Side-chain edits in a minibinder against dTDP-4-dehydrorhamnose reductase

The target was dTDP-4-dehydrorhamnose reductase from Gammaproteobacteria.

Target sequence: MRACLGDQASIIRTAWVYSQHGNNFVKTMLRLMREKDQLGVVYDQVGSPTWARGLAETVWLLAEKMASDMGDVSEKIGSKSQTPIYHWTDAGVASWYDFAVAIQEIALEQGLLDKKIPIYPIPASAYPTPAKRPSYSVLDKTSIETATGVQPQHWRSALIEAVKGISL

Starting binder sequence: HEAQPFIELVIEKAVDELSDDDISSDEIEIILDYRDGQLELSVFDRDTKDIVVSVKLIIDKDKKLRVRVKEIRPQ

Modelled complex:
């Protein structure tokens, strides 16, 4: 199934990606918080939110490392039969419920929302979806931190910065 | 660093495309593939196993990233 990769390739796996632009979980939560009197959000699925900006910074640093390593042909991490797989998310852990609570709190503090609504934790079983999600999906980032020297920002700190860029 | 804002935009567009299916843009892969002096960046949806977006980037001797839009191959 996977496409044939070139002589030097790298794979970065990530999850829960959001941005201040486009459609994503953060934008959806903010819209619903303005439209509804209450929200139910899944509490028994845990992962790490990932701000697209931090992901992009890390992707570029890895790309720079790849280009630099190919300049030194005699020194390569693995051969063309070895495609490294990295994992990246922001630091920390959250359920979707925790993420939604933080979104509202931050948006209220920054004046993006003018009312607070109750957010209720609900089990995933109450909201069957076509995509099945594991209850625990926190990723190990050691290899990409080693390769790039980048340490992830805590997801809440990243969210504070991301929300500053949102217009409703 | 012009390359980073462009990569951010590509990721944003990929996430936006995935959001049309449901609320899940949970798991994606970013594939960096260097060949013939060019870096190809692809965003891959791990759930549907589809490529969402693919762009070719040129890295010159000064390691400056230049964007070259890859044409979508016929299916």
């Amino acid at each position: 199934m996977r496409a044939c990769l070139g002589d030097q390739a790298s794979i970065i796996r990530t999850a829960w990606v959001y941005s201040q632009h486009g459609n994503n979980f953060v934008k959806t939560m903010l819209r619903l918080m303005r439209e509804k009197d209450q929200l139910g959000v899944v509490y028994d699925q845990v992962g790490s939110p990932t701000w697209a900006r931090g992901l992009a910074e890390t992707v570029w640093l890895l790309a720079e490392k790849m280009a630099s390593d190919m300049g030194d042909v005699s020194e390569k991490i693995g051969s063309k039969s070895q495609t490294p797989i990295y994992h990246w998310t922001d630091a920390g852990v959250a359920s979707w419920y925790d993420f939604a609570v933080a979104i509202q709190e931050i948006a209220l503090e920054q004046g993006l929302l003018d009312k607070k609504i109750p957010i209720y934790p609900i089990p995933a079983s109450a909201y069957p979806t076509p995509a099945k999600r594991p209850s625990y999906s926190v990723l190990d980032k050691t290899s990409i931190e080693t390769a790039t020297g980048v340490q992830p920002q805590h997801w809440r700190s990243a969210l504070i910065e991301a929300v500053k860029g949102i217009s409703l | 660093h012009e390359a980073q804002p462009f990569i951010e935009l590509v990721i944003e567009k990929a996430v936006d495309e995935l959001s049309d299916d449901d609320i899940s843009s949970d798991e994606i892969e970013i594939i960096l593939d260097y060949r013939d002096g060019q870096l190809e960046l692809s965003v891959f949806d791990r759930d549907t196993k589809d490529i969402v977006v693919s762009v070719k980037l040129i890295i010159d001797k000064d390691k400056k990233l230049r964007v070259r839009v890859k044409e979508i191959r016929p299916q």

All structures and outcomes were predicted by computation, and none was measured experimentally.

1. The first variant was D16R+S24E+D47E. Binder D16, in the first helix, lay against target G22 and hydrogen-bonded to target N23, while loop residues S24 and D47 grazed target R133 and A131, respectively. The variant scored below the starting design. Arginine hardly reached N23, E24 remained marginal and E47 had no stable partner, so the lost hydrogen bonds were the likeliest cause.

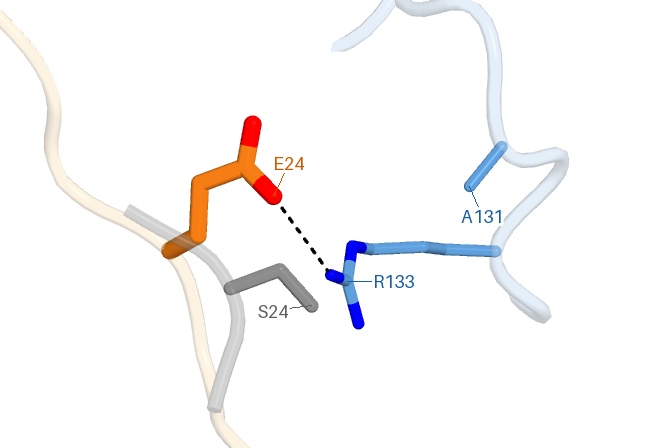
S24E near target A131 and R133, with the old side chain gray, the new one orange and target residues blue. Only one of the repeated predictions is pictured each time, with dashes for its possible hydrogen bonds; the text counts only contacts that most of the models share.

2. In Q4A+E27N, the helical glutamine had rested on target A56 and E57, and the loop glutamate had brushed target T14 and A15. The pair was predicted to be beneficial and was carried forward. Binder A4 still met E57, N27 made no lasting contact, and E12 gained a hydrogen bond to the target H21 backbone. Alanine may have favored the helix, although neither edit was tested alone.

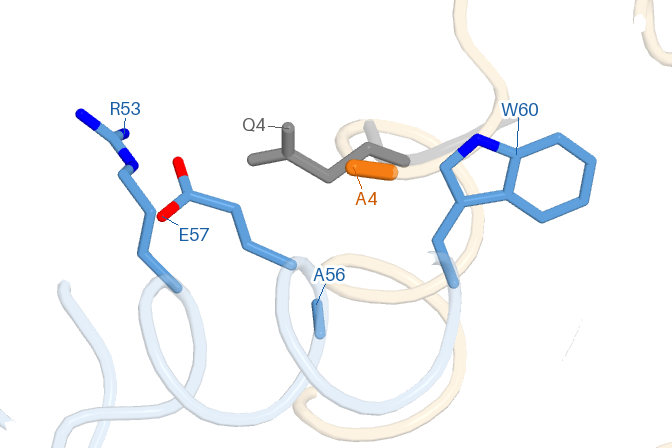
Q4A beside target R53, A56, E57 and W60.

3. S24P+Y34V altered the serine near target R133 and a first-strand tyrosine that paired with the target Q8 backbone and touched target A67 and M70. It scored below the best design so far. Proline met target F25, while valine kept the pairing and traded A67 for target M66. These contacts did not explain the decline; proline may have constrained the loop unfavorably.

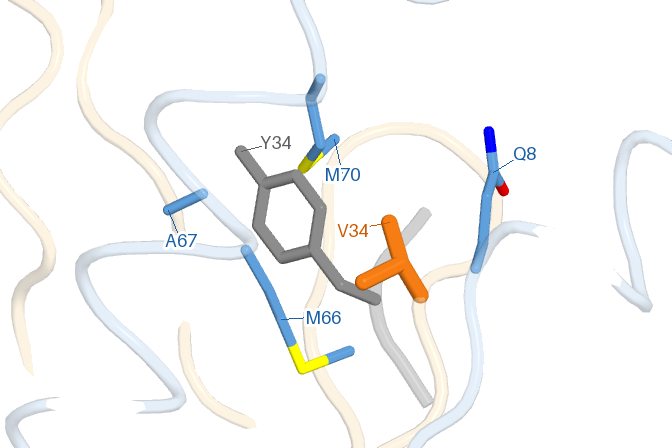
Y34V with target Q8, M66, A67 and M70.

4. Next came V15I+D16E+D47Y. Helical V15 had touched target V17, D16 had bonded to target N23, and D47 had no regular partner. By the model, this variant was less likely to bind. Isoleucine also reached target Y18 and tyrosine stayed free, but glutamate lost the N23 hydrogen bonds, perhaps because its extra methylene displaced the carboxylate.

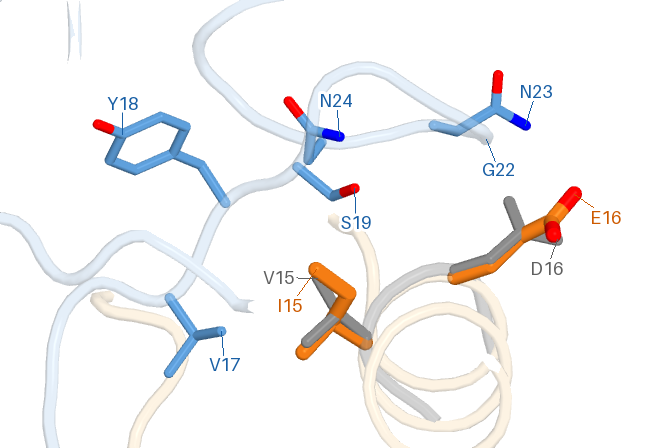
V15I+D16E near target V17, Y18, G22 and N23.

5. D16E+D47Y changed the same aspartates, one bonded to target N23 and one unengaged, while retaining binder V15. The combination was predicted to be harmful. E16 touched N23 without hydrogen bonding, and Y47 skimmed target R133 and P134. V15I was therefore unnecessary for a decline, and the missing bonds again offered a plausible reason.

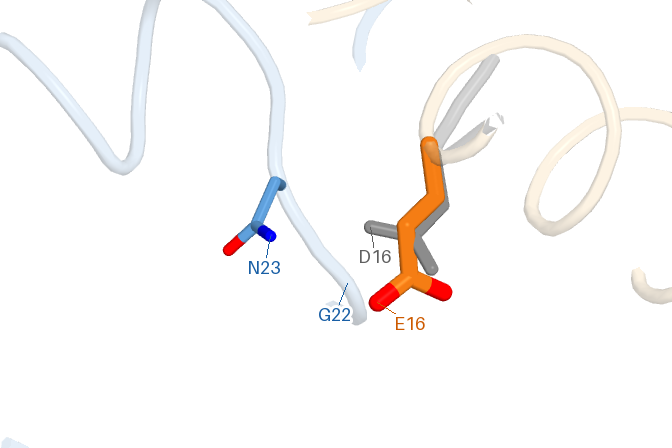
D16E opposite target G22 and N23.

6. D33L+Y34V replaced strand neighbors: an aspartate lightly touching target Q8 and A9, and the tyrosine against target A67 and M70. The predicted effect was neutral, and neither edit was kept. Leucine met target D7, which also formed a salt bridge with binder R35. Valine preserved the backbone pairing with Q8, suggesting that the aromatic ring was dispensable here.

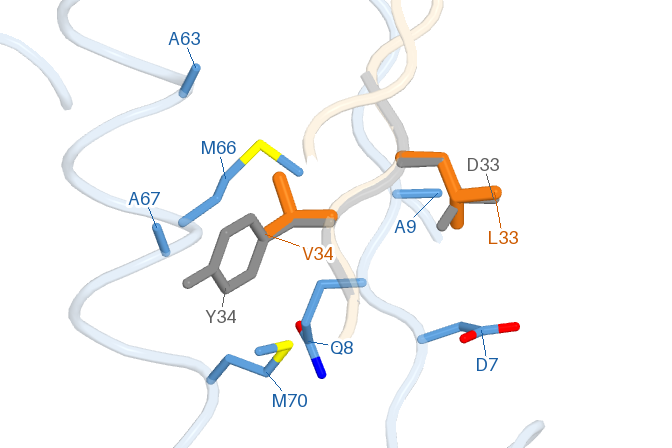
D33L+Y34V with target D7, Q8, M66 and M70.

7. Before V15I+S25D+I31T, binder V15 contacted target V17, loop residue S25 had no settled partner, and strand residue I31 grazed target S10 and I11. The variant scored level with the best design so far and was set aside. I15 added target Y18, T31 stayed peripheral, and D25 met target W96 and formed a salt bridge with target R133. Lost contacts at binder I23 and D26 may have offset these gains.

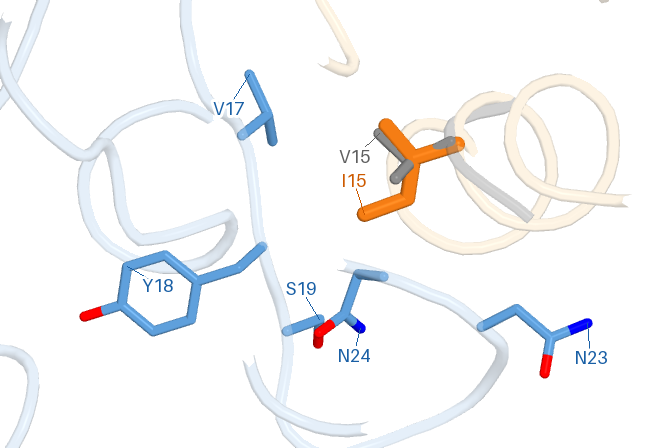
V15I beside target V17 and Y18.

8. V15I+I28L+D47Y involved the valine on target V17, a strand isoleucine paired with target T14, and the unengaged D47. Together the edits were predicted to be deleterious. L28 kept the pairing and reached V17, I15 added target Y18, and Y47 brushed target K132 and P134. The cost may have arisen along the helix, where binder E12 lost its bond to target H21 and D16 its packing against target G22.

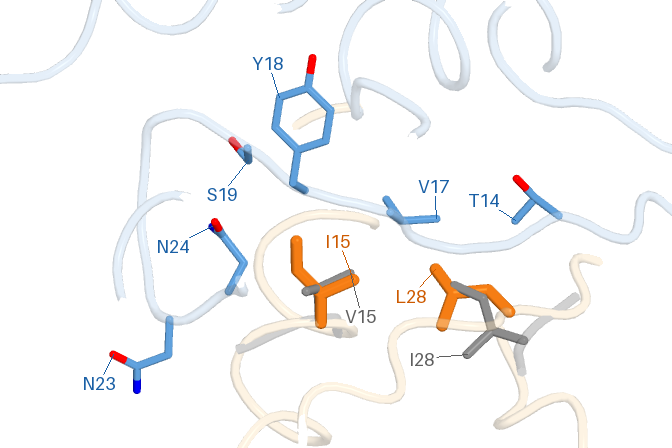
V15I+I28L near target T14, V17 and Y18.

9. In I7R+D16R+I30V, helical I7 had nestled against target A56, V59 and W60, D16 had bonded to target N23, and strand residue I30 had paired with target I12 and touched V59. This variant scored far below the best design so far. The binder shifted, with R7 retaining only W60 and R16 losing the hydrogen bonds, although V30 stayed paired. Placing a charge against a hydrophobic patch probably compounded the loss at position 16.

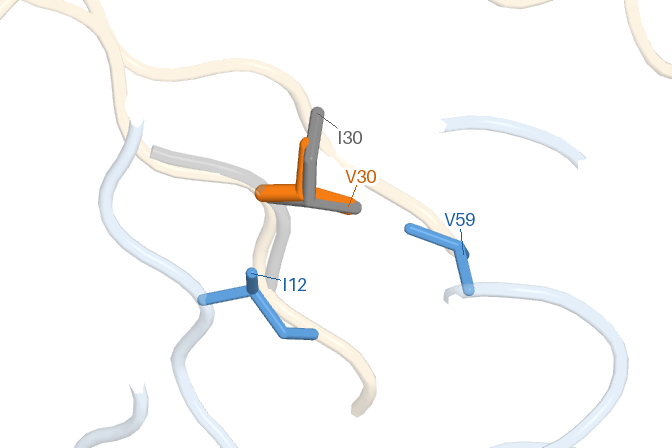
I30V with target I12 and V59.

10. A4P+D26S+L32M changed the alanine on target E57, a loop aspartate on target W16, and a strand leucine that paired with target S10 and sat among target V59, L62, A63 and M66. The edits were predicted to be harmless but were not retained. Proline met target W60, and serine formed a backbone hydrogen bond with target V17. Methionine kept the leucine's partners and added target I12, suggesting room for another flexible hydrophobic side chain.

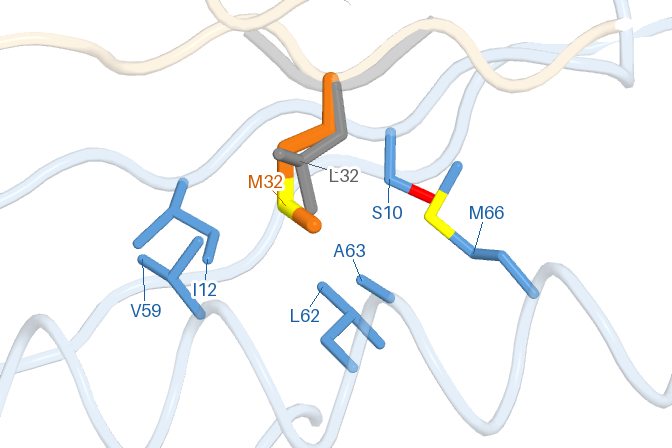
L32M among target S10, I12, V59, L62, A63 and M66.

11. The next variant was S24E+E29Q+D33N. Binder E29, on the first strand, had formed a salt bridge with target R13, whereas S24 only grazed target R133, and D33 target Q8 and A9. The model made binding less likely. Q29 held R13 through a hydrogen bond instead, while the E24 backbone bonded to R133 and N33 to the target G6 backbone. The new bonds apparently failed to compensate for the lost charge pair.

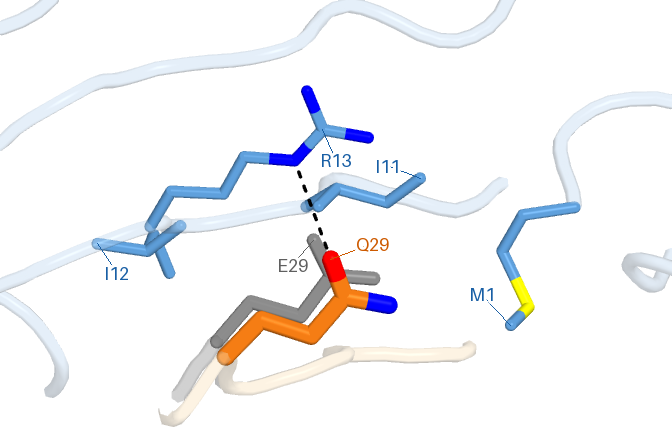
E29Q beside target I11 and R13.

12. E12K+E29S replaced the helical glutamate hydrogen-bonded to target S19 and H21, together with the glutamate paired with target R13. A harmful effect was predicted. Both new side chains still touched those partners, but the hydrogen bonds and salt bridge disappeared. Either loss could have mattered, since proximity does not reproduce a carboxylate's polar interactions.

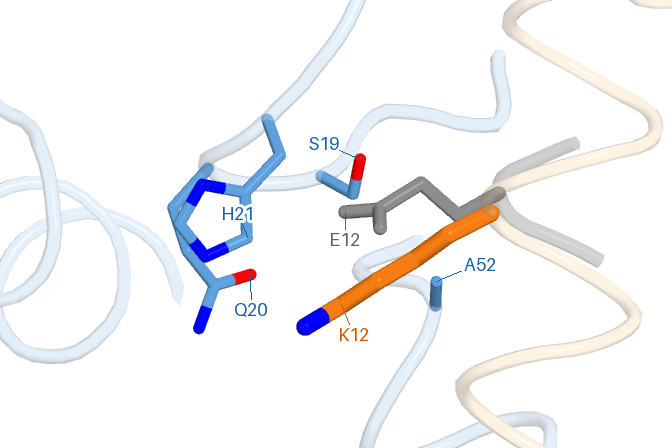
E12K near target S19, Q20 and H21.

13. In V15F+S24Q+R35Y, the original residues had contacted target V17, R133 (faintly) and Q8, respectively. The result scored below the best design so far. Phenylalanine stayed on V17, glutamine met target W96, and tyrosine met target R2. Binder E12 and S19 lost hydrogen bonds to the backbones of target H21 and N23, possibly because the bulky ring at position 15 disturbed the helix's seating.

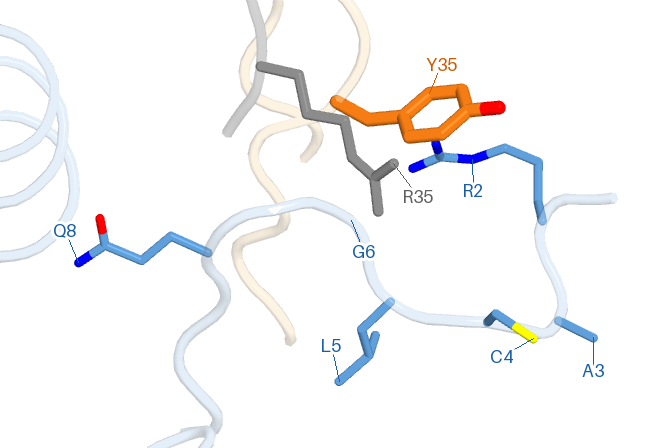
R35Y with target R2, G6 and Q8.

14. D16E+E40S+L65K edited the aspartate bonded to target N23, a second-strand glutamate bridged to target R2, and a fourth-strand leucine on target W60. By the model, binding was about as likely as before, and the edits were dropped. E16 touched N23 without hydrogen bonds, S40 disengaged, and K65 skimmed target S68. New contacts, including binder V67 against W60, may have compensated, and D16E evidently did not always bring a net penalty.

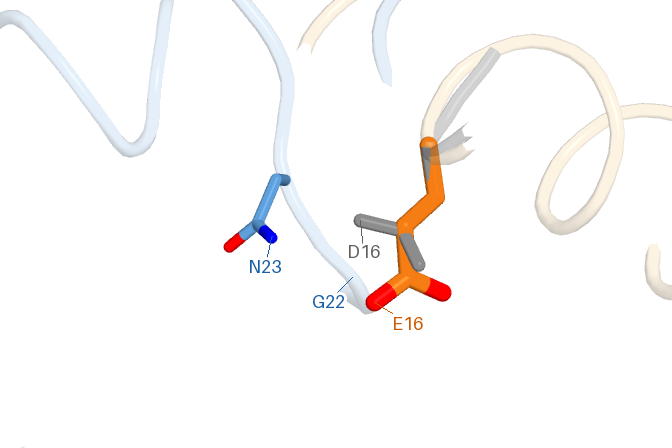
D16E beside target G22 and N23.

15. D26N+E40A+K56L removed charges from the aspartate on target W16, the glutamate bridged to target R2, and a third-strand lysine near that same arginine. It was predicted to be neutral and was not adopted. N26 bonded to the target V17 backbone, while A40 and L56 made no persistent contact. Relief of the lysine's repulsion may have balanced the lost salt bridge.

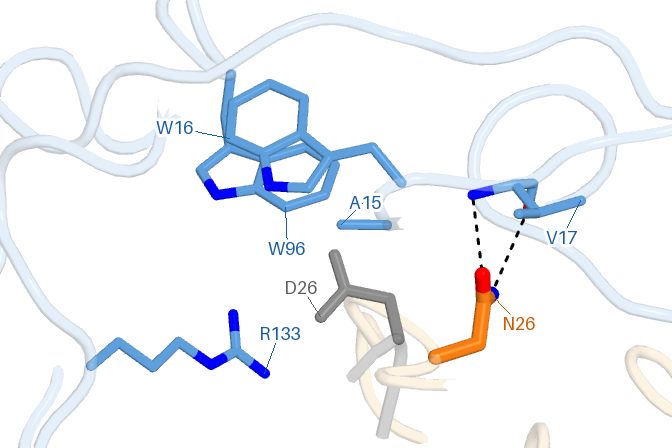
D26N near target W16, V17 and W96.

16. In S19H+S25D+Y34L, binder loop residue S19 had bonded to the target N23 backbone, S25 had been unengaged, and Y34 had paired with target Q8 and touched target A67 and M70. The variant scored above the best design so far and replaced it. Histidine contacted target N23 and N24 and hydrogen-bonded to target T28. Aspartate settled against target A15, W16 and W96, bonding to the W16 backbone and, through its own backbone, to target R133. Leucine extended the strand pairing to target D7. Better loop anchoring and longer pairing probably helped, but no edit was isolated.

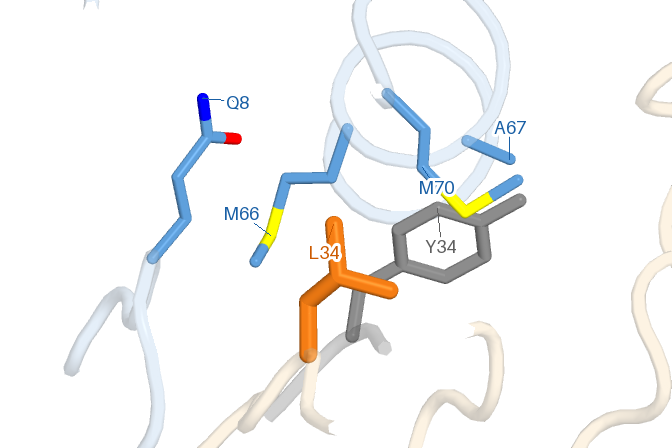
Y34L with target Q8, M66, A67 and M70.

17. D16T+H19Q+I28H changed the aspartate bonded to target N23, the histidine bonded to target T28, and the isoleucine against target T14. The set was predicted to be strongly deleterious. T16 and Q19 lost those hydrogen bonds, while H28 exchanged packing for a backbone bond with T14. Binder I7, I11 and E12 also lost contacts, suggesting that the whole helix had loosened.

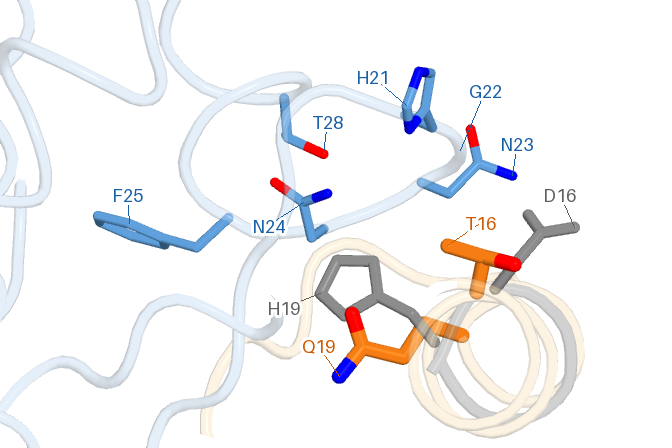
D16T+H19Q near target N23, N24, F25 and T28.

The best design overall was variant 16, which carried Q4A+S19H+S25D+E27N+Y34L. It scored above the starting design, and its interface was predicted with confidence.

Final binder sequence: HEAAPFIELVIEKAVDELHDDDISDDNIEIILDLRDGQLELSVFDRDTKDIVVSVKLIIDKDKKLRVRVKEIRPQ

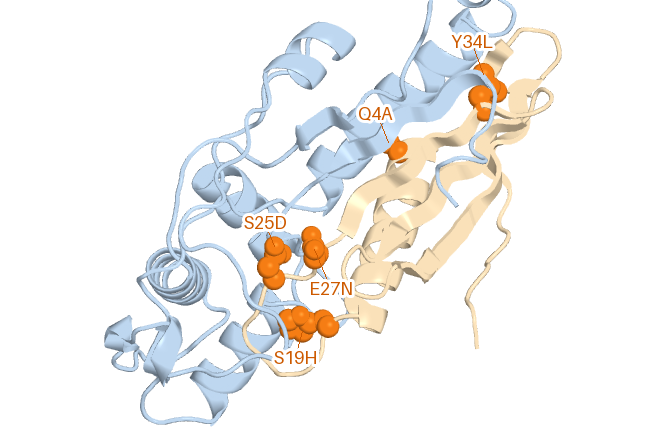
The final complex, with the target pale blue, the binder pale orange and side chains differing from the start as orange spheres.

The predictions favored a binder whose first strand paired with the target backbone through positions 30, 32 and 34, with hydrophobic I7, I11, I30 and L32 covering the target helix around A56, V59 and A63. Around this core they favored acidic side chains: E12 for target S19 and H21, the short D16 for target N23, and E29 for target R13. Binder E8 bridged to target R53 but was never varied. Alanine at 4 with asparagine at 27 was favored as a group, as were histidine at 19, aspartate at 25 and leucine at 34. Changes at binder positions 26, 32 and 40 appeared tolerable. Although every edit was assessed alongside others, the predictions argued against positive charge at 7, 12 or 16, an aromatic ring at 15, proline at 24, and replacing I28 or the acid at 29.